The starting design is a 69-residue minibinder, and its target is a phosphomevalonate dehydratase small subunit-like domain-containing protein from Bacillota.

Target sequence: MSKNKIIKGRPAWGPVVEGYAFVCPNSIVGWNGADVKTGIVTEKGNVHYGDSFAGKIIVMPCSRGSLGWSDMFRNSEYNGVGPIGYVFTTMDSKCGTAIFNTRRPCVADFPANCDPCKEIHDGDYIRLDGINGTVEILTPVEGE

Starting binder sequence: MSEIEVLKEILKEMEETLDNPELIYYVKVFKNDPNLTKDELATFLDAIIEYAKEQKAIDMAKKWLKENR

This is the structural model for those sequences.
């Protein structure tokens, strides 16, 4: 019946959200890698340079850069332009701090043979279930 | 004992006190970070106060925050 691709990691924070994936295979550099008033990625060379993560489910390996990394998401959330959910290949303390600052659903710590940045394609419409630890691809982006 | 080892003492006791698997997961994440900061710990302890059901855990978090923030 269902043909949807589902990947499983560790449930990190509930509940459930659906949205378009914003896949950042190289993360986003902290402190000023995004404009916290718009959610627009300002890190030159990032695959999403000029794109906004506002209202998206962000998918990335882990944190990158300085101590202010989690504040980038805290301030984006405060301004109403943050991601609505988070998928991390590996949870680190900066990612965990970002979750506690935003209280958004999260799945993290995927098995070694499952890289969410490769399994989820940018623009897929996905269901992120932070209670059960799953990401379901409801509508893959065309051509994928 | 180093400053970071002192910071992690409350996380060790939290791991023994909490029953919530989600919160215990984060205790382990924070305990294993060699660069854990005081602000990151405080953020987690705020979440303990909001979400933990164990009054002992809540009281420990409140005490630490009062003494360290």
């Amino acid at each position: 019946m269902s043909k949807n691709k589902i990947i499983k990691g560790r449930p990190a924070w509930g509940p459930v959200v659906e949205g378009y994936a914003f896949v950042c295979p190289n993360s986003i550099v902290g402190w000023n890698g995004a404009d916290v008033k718009t959610g627009i990625v300002t890190e030159k060379g990032n695959v999403h340079y000029g794109d906004s993560f506002a209202g998206k489910i962000i998918v990335m390996p882990c944190s990158r850069g300085s101590l202010g990394w989690s504040d980038m998401f805290r301030n984006s959330e405060y301004n109403g332009v943050g991601p609505i959910g988070y998928v991390f290949t590996t949870m680190d303390s900066k990612c965990g701090t970002a979750i506690f600052n935003t209280r958004r659903p999260c799945v993290a710590d995927f098995p070694a043979n499952c890289d969410p940045c490769k399994e989820i394609h940018d623009g897929d419409y996905i269901r992120l279930d932070g209670i059960n630890g799953t990401v379901e691809i409801l509508t893959p982006v065309e051509g994928e | 004992m180093s400053e970071i080892e002192v910071l992690k003492e409350i996380l060790k006791e939290m791991e023994e006190t909490l029953d919530n698997p989600e919160l215990i997961y984060y205790v382990k994440v924070f305990k294993n970070d060699p660069n854990l900061t005081k602000d990151e710990l405080a953020t987690f302890l705020d979440a303990i106060i909001e979400y933990a059901k164990e009054q002992k855990a809540i009281d420990m978090a409140k005490k630490w925050l009062k003494e360290n923030r």

All structures and binding changes here come from a computational model, and none is measured.

The binder lays its second and third helices against the target. From helix 2, Glu22, Tyr25, Tyr26, Val29 and Phe30 cover a patch that includes the target's Ala12, Trp13, Met91 and Ser93. From helix 3, Thr43, Phe44 and Ala47 gather around target Phe100, flanked by salt bridges from Glu40 to target Lys94 and from Glu50 to target Arg103. Each mutant makes one replacement in the template, the best binder so far, which at first is the starting design.

Does changing valine 29 to methionine weaken binding?

Yes, it is predicted to. In helix 2, Val29 rests against target Met91 and Asp92. Methionine keeps both and reaches target Ser93, while the binder's neighbouring Phe30 shifts from target Gly96 to Phe100. The longer side chain may disturb a close fit.

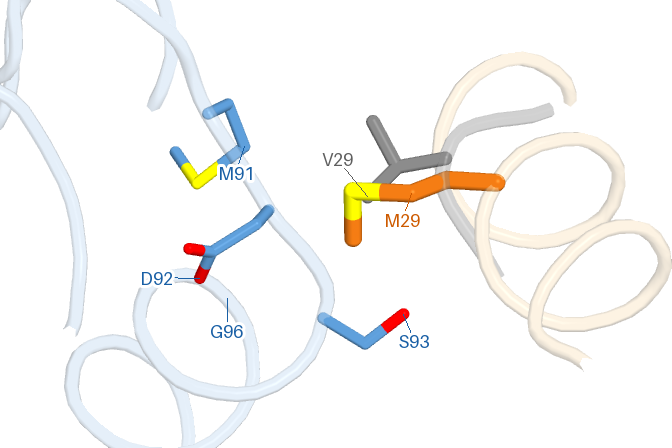
Valine 29 to methionine, with the old side chain gray, the new one orange, and target Met91, Asp92, Ser93 and Gly96 blue. Each close-up shows one of several predicted models, with close polar atoms joined by dashes; the text follows the consensus of the predictions, so the two can differ.

Is the glutamate 40 to threonine mutant a stronger or weaker binder than the template?

Neither, it is modelled as about on par. Glu40, in helix 3, pairs with target Lys94 and lies against Thr97, whereas threonine only grazes the target's Ser93 and Thr97. Giving up the salt bridge costs little, which suggests that glutamate gains little from it.

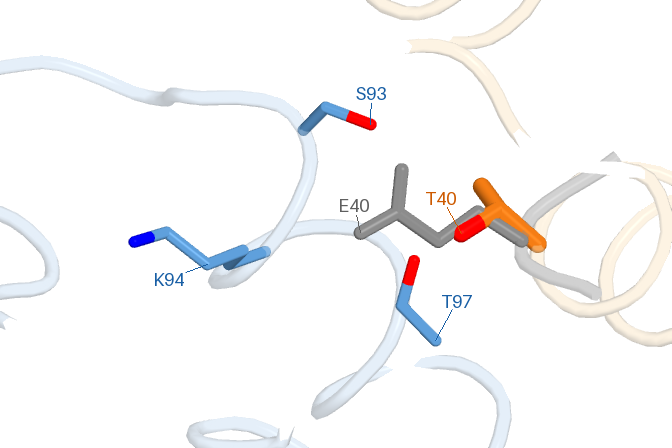
Glutamate 40 to threonine, beside target Ser93, Lys94 and Thr97.

Is alanine 47 to serine positive, negative or null for predicted affinity?

Negative, most likely. The methyl group of Ala47, in helix 3, meets target Phe100. The mutant cannot be placed reliably, but a polar hydroxyl is plausibly a poor partner for that nonpolar ring.

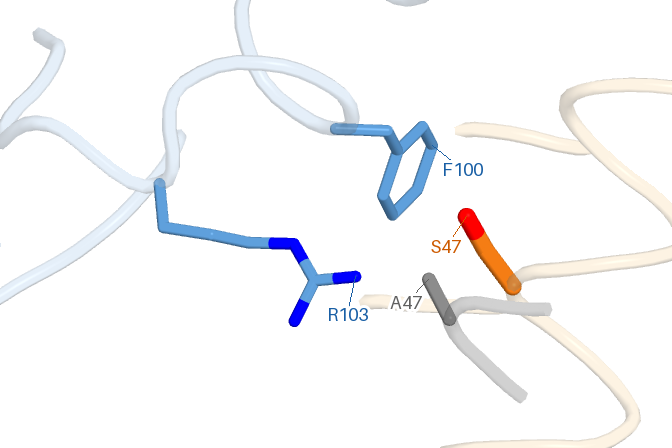
Alanine 47 to serine, near target Phe100 and Arg103.

Suppose the replacement is phenylalanine 30 to serine. Does the design become a poorer binder?

Yes, a far poorer one in the prediction. Phe30 extends from helix 2 onto target Ser93 and Gly96, where glycine's lack of a side chain leaves room for a ring. No dependable structure emerges for the mutant, though serine is probably too small and polar to cover this surface.

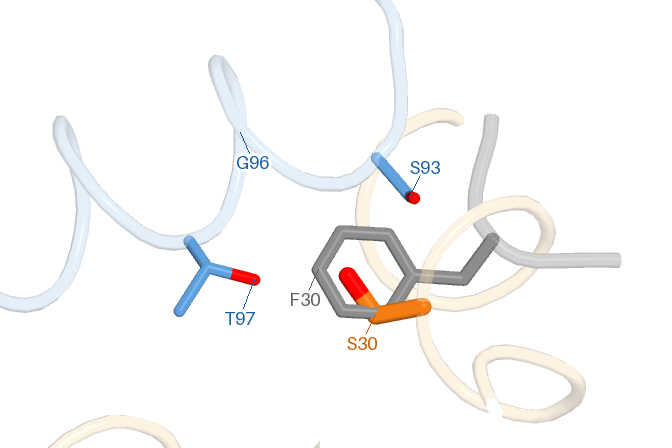
Phenylalanine 30 to serine, with target Ser93, Gly96 and Thr97.

Is the glutamate 40 to aspartate mutant predicted to be the better binder?

Yes, far better, and it becomes the template. Aspartate keeps the salt bridge to target Lys94, packs against that lysine and forms a hydrogen bond with target Thr97. The binder also gains a backbone hydrogen bond between its Asn35 and target Lys94, and its Phe30 reaches target Phe100. Holding the same charge on a side chain one carbon shorter seems to let this region settle more snugly.

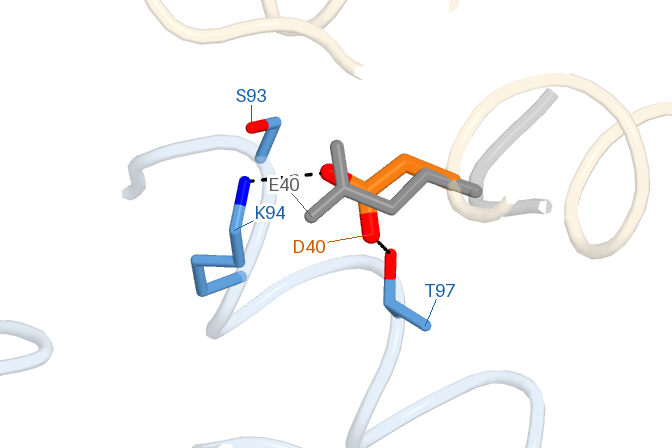
Glutamate 40 to aspartate, beside target Ser93, Lys94 and Thr97.

Does threonine 37 to lysine weaken binding?

Yes, according to the model. Thr37, in the loop between the two binding helices, leans on target Leu67. Lysine leaves that contact and just brushes target Lys94, which loses its backbone hydrogen bond with binder Asn35 and its packing with binder Asp40. A second positive charge may unsettle the arrangement around the target's lysine.

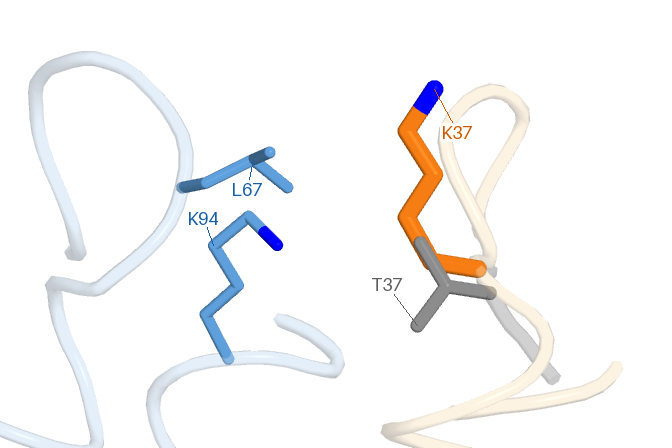
Threonine 37 to lysine, near target Leu67 and Lys94.

Does threonine 43 to tryptophan give a stronger or weaker binder than the template?

Weaker, as computed. In this template Thr43, on helix 3, touches target Thr97, and tryptophan adds the target's Arg74 and Asn101. The wider contact does not explain the decline, although so large a ring may be awkward to accommodate.

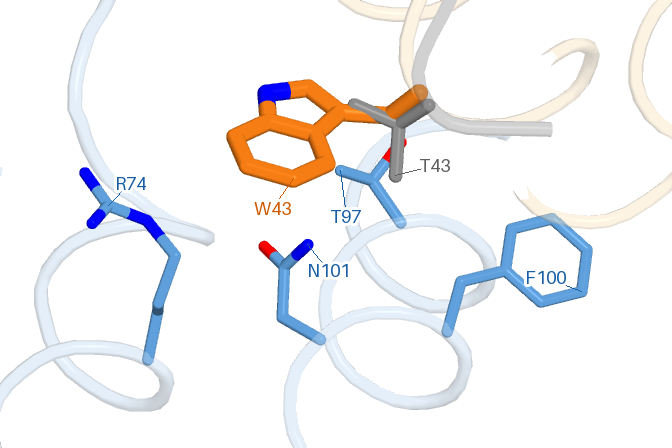
Threonine 43 to tryptophan, among target Arg74, Thr97, Phe100 and Asn101.

How does leucine 23 to glutamine rate for affinity: positive, negative or null?

Strongly negative, by prediction. Leu23, in helix 2, has no consistent contact with the target, and the mutant's placement is uncertain, so contacts offer no explanation. Leucine may support the binder's own hydrophobic packing in a way that polar glutamine cannot.

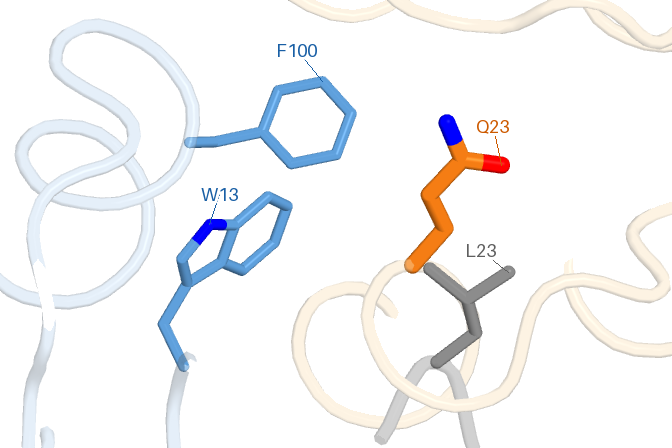
Leucine 23 to glutamine, with target Trp13 and Phe100.

Suppose glutamate 22 to isoleucine is present. Is this a poorer binder?

No, it is predicted to be a better one, and the replacement joins Asp40 in the template. In the outgoing template, Glu22 on helix 2 only skims target Ala12 and Gly130. Isoleucine settles against target Pro11 and Trp13, whose rings probably suit a branched hydrocarbon better than a charged group that prefers water.

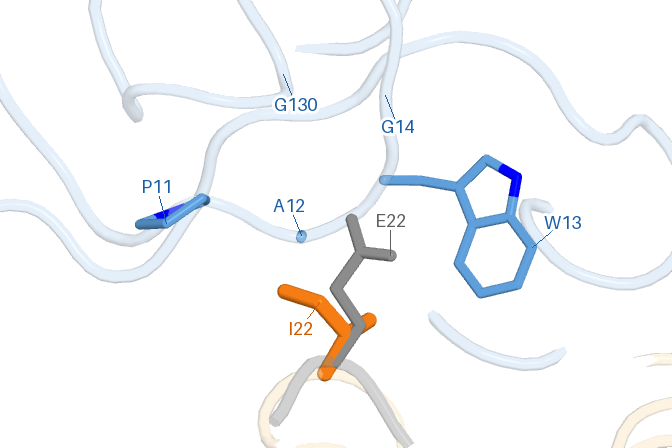
Glutamate 22 to isoleucine, near target Pro11, Ala12, Trp13 and Gly130.

Is the tyrosine 25 to arginine mutant expected to bind better?

No, it is expected to bind far worse. From helix 2, Tyr25 lies across the target's Arg10, Ala12, Met91 and Asp109, and hydrogen bonds to the last. Arginine makes a salt bridge with that aspartate, but abandons the alanine and methionine and brings its positive charge close to target Arg10. Repulsion and lost packing likely outweigh the new pairing.

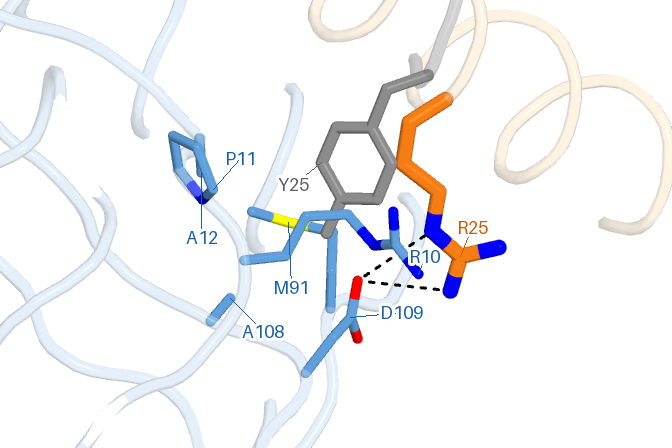
Tyrosine 25 to arginine, among target Arg10, Ala12, Met91 and Asp109.

Does phenylalanine 30 to threonine weaken binding?

Yes, predicted binding falls sharply. The template's Phe30 spans target Ser93, Gly96 and Phe100. The model finds no trustworthy arrangement with threonine, which has only a methyl group more than serine and presumably still leaves this patch uncovered.

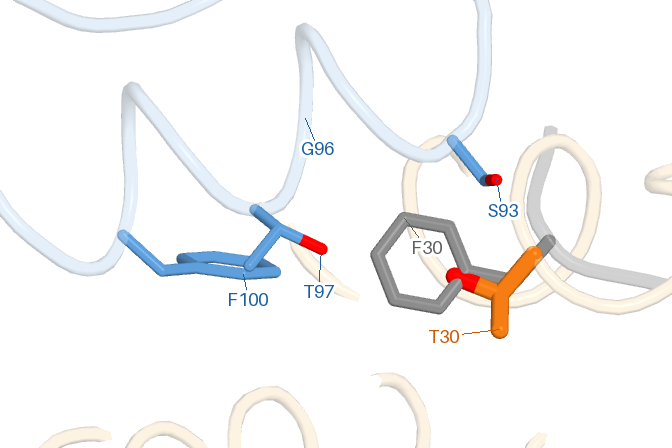
Phenylalanine 30 to threonine, with target Ser93, Gly96, Thr97 and Phe100.

Is the tyrosine 26 to isoleucine mutant stronger or weaker than the template?

Much weaker, the model says. Tyr26, in helix 2, hydrogen bonds to the backbone of target Ala12 and fits among the target's Ala12, Met91, Gly96 and Phe100. How the mutant sits is unresolved, but being hydrophobic is apparently not enough, since a short, branched side chain lacks a ring's reach and flat face.

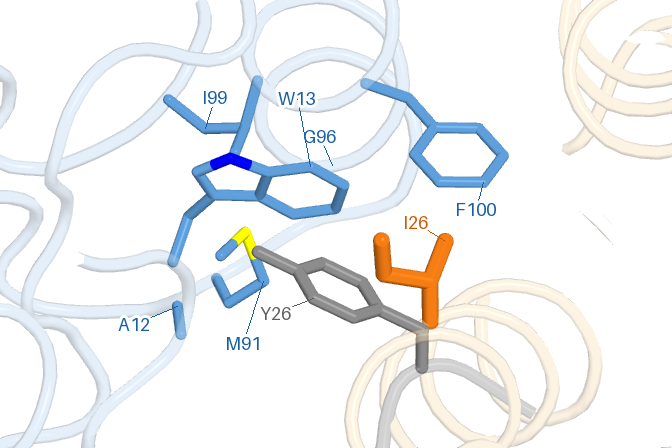
Tyrosine 26 to isoleucine, among target Ala12, Met91, Gly96 and Phe100.

Is aspartate 40 to glutamate positive, negative or null for modelled affinity?

Negative, most likely. Restored glutamate touches target Thr97 but lacks aspartate's hydrogen bond to it, as well as the salt bridge and packing with target Lys94. The backbone hydrogen bond between binder Asn35 and that lysine goes too, supporting the idea that the acid's length matters.

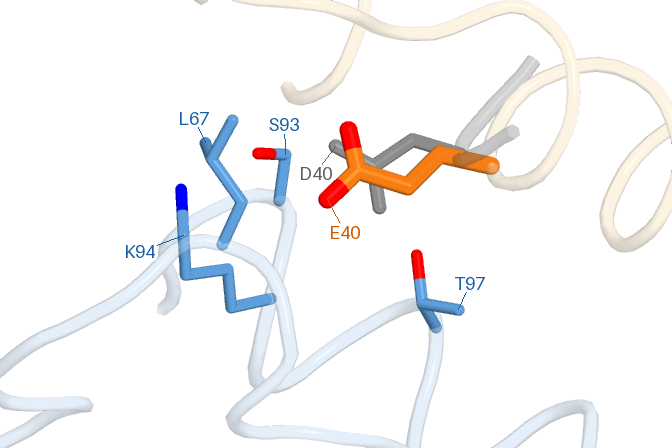
Aspartate 40 to glutamate, beside target Leu67, Ser93, Lys94 and Thr97.

With phenylalanine 30 to isoleucine in place, does the design become a poorer binder?

Yes, a much poorer one by computation. The contacts of Phe30 with target Ser93, Gly96 and Phe100 have no reliable mutant structure for comparison. Because isoleucine is also nonpolar, the result points to a need for the ring's size or shape.

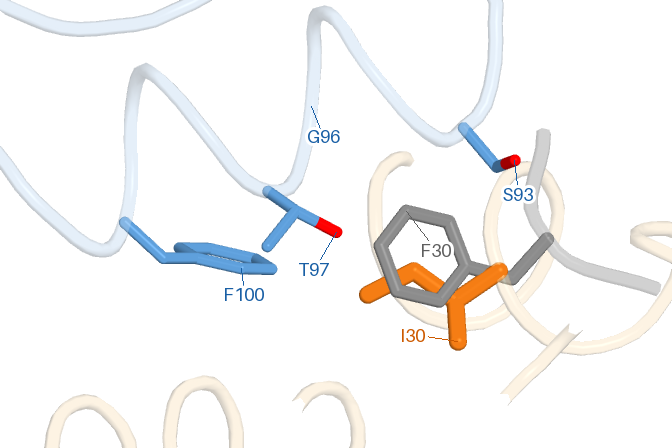
Phenylalanine 30 to isoleucine, near target Ser93, Gly96, Thr97 and Phe100.

Is the leucine 36 to valine mutant predicted to be the better binder?

No, it is predicted to be comparable, and the template keeps leucine. Either side chain at this loop position makes only glancing contact with target Ser93 and Lys94, so shortening it probably changes little at the interface.

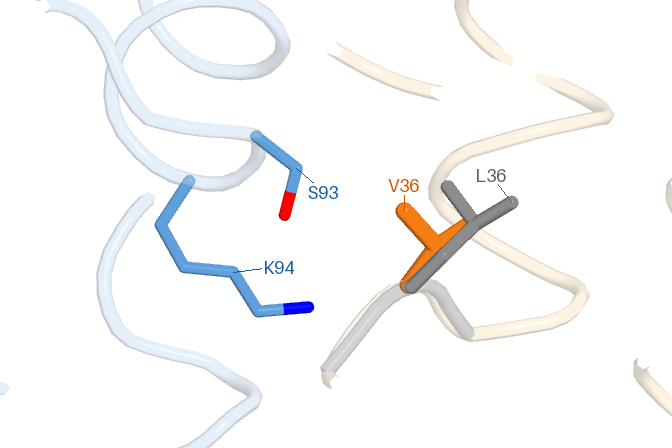
Leucine 36 to valine, beside target Ser93 and Lys94.

Does alanine 47 to valine weaken binding?

No, it strengthens predicted binding and is carried into the template. Valine keeps alanine's contact with target Phe100 and also reaches target Trp13, likely filling nonpolar space between the rings. The gain comes even though binder Tyr51 stops packing against target Arg103 and binder Asp33 sits near the like charge of target Asp92.

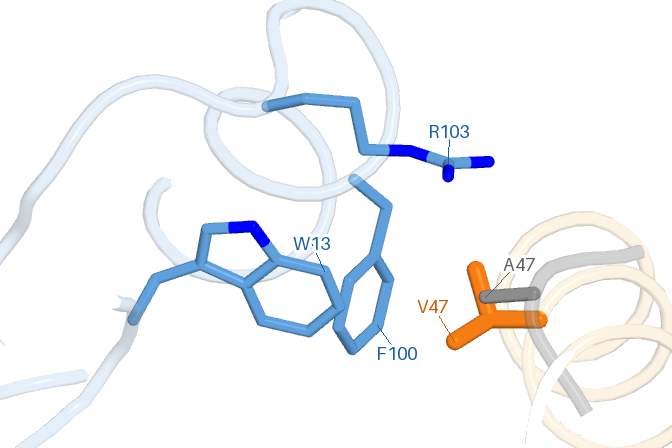
Alanine 47 to valine, with target Trp13, Phe100 and Arg103.

Does valine 29 to leucine make a stronger or weaker binder than the template?

A far weaker one, as modelled. Leucine keeps target Asp92 but trades Met91 for Ser93. Binder Tyr25 gains a hydrogen bond to target Arg10 yet comes away from target Ala12 and Met91, and binder Ile22 loses target Pro11. As with methionine, a longer side chain here seems to displace its neighbours on helix 2.

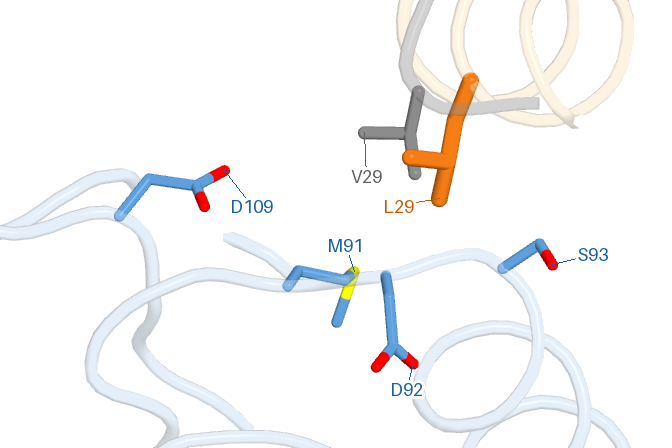
Valine 29 to leucine, near target Met91, Asp92, Ser93 and Asp109.

How does tyrosine 26 to phenylalanine rate for predicted affinity: positive, negative or null?

Null, most likely, so tyrosine stays. Phenylalanine cannot hydrogen bond to the backbone of target Ala12, but it keeps the ring's packing and adds target Trp13, while binder Ile22 slips off target Pro11. Set beside the isoleucine mutant at position 26, this suggests that the ring matters more than the hydroxyl.

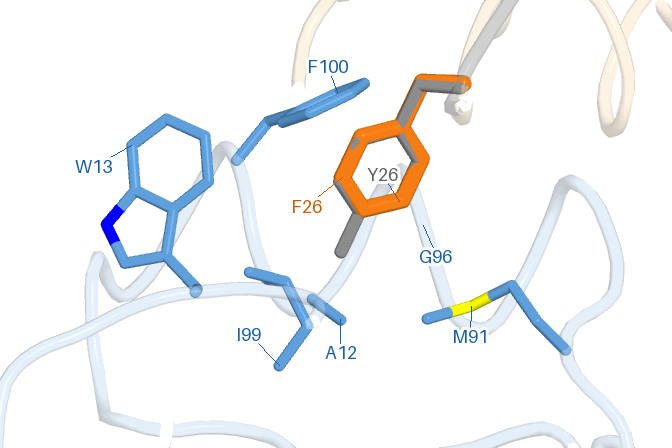
Tyrosine 26 to phenylalanine, among target Ala12, Trp13, Met91, Gly96 and Phe100.

Suppose the replacement is phenylalanine 30 to alanine. Is the result a poorer binder?

Yes, it is predicted to be far poorer. Phe30 here rests on target Ser93 and Phe100, whereas alanine scarcely reaches the serine. The binder's Asp40 gains contact with that serine, but its loop loses the links from Asn35 to target Lys94 and from Thr37 to target Leu67. The ring may therefore both cover the target and help position the loop.

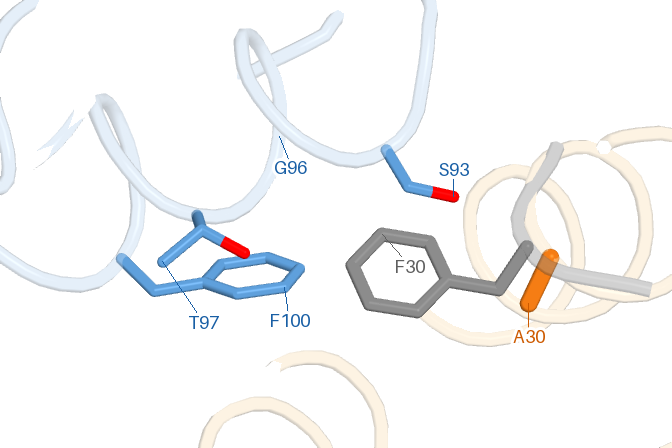
Phenylalanine 30 to alanine, with target Ser93, Gly96, Thr97 and Phe100.

Which design ranks best overall?

It is the one combining glutamate 22 to isoleucine, glutamate 40 to aspartate and alanine 47 to valine. It is predicted to bind far better than the starting design, and its interface is modelled with confidence.

Final binder sequence: MSEIEVLKEILKEMEETLDNPILIYYVKVFKNDPNLTKDDLATFLDVIIEYAKEQKAIDMAKKWLKENR

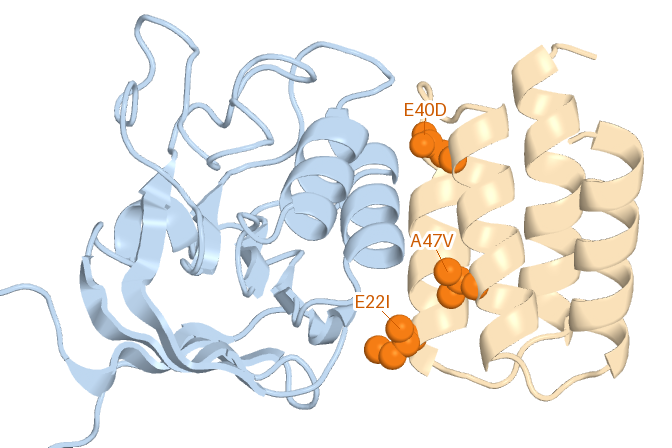
The whole final complex, with the target pale blue, the binder pale orange and the side chains that differ from the start as orange spheres.

What does this target want from a binder?

The predictions favor an aromatic face on binder helix 2: tyrosine at 25, tyrosine or phenylalanine at 26, and phenylalanine at 30, together covering the target around Ala12, Met91, Ser93 and Phe100. Beside these they favor compact, branched nonpolar residues, with Ile22 against target Pro11 and Trp13, Val29 against target Met91, and Val47 against target Trp13 and Phe100. At the polar edge they favor a short acid, Asp40, for target Lys94 and Thr97. The binder's Asp33, Phe44, Glu50 and Tyr51 also meet the target, but no mutant tests their importance.

The predictions count against removing the binder's rings at 25, 26 or 30, lengthening the side chain at 29, and placing lysine at 37, tryptophan at 43 or serine at 47. They also favor leucine over glutamine at 23, even without a steady target contact. Extra contacts or a new salt bridge do not by themselves improve modelled binding, which appears to depend on each side chain fitting its site while leaving its neighbours well seated.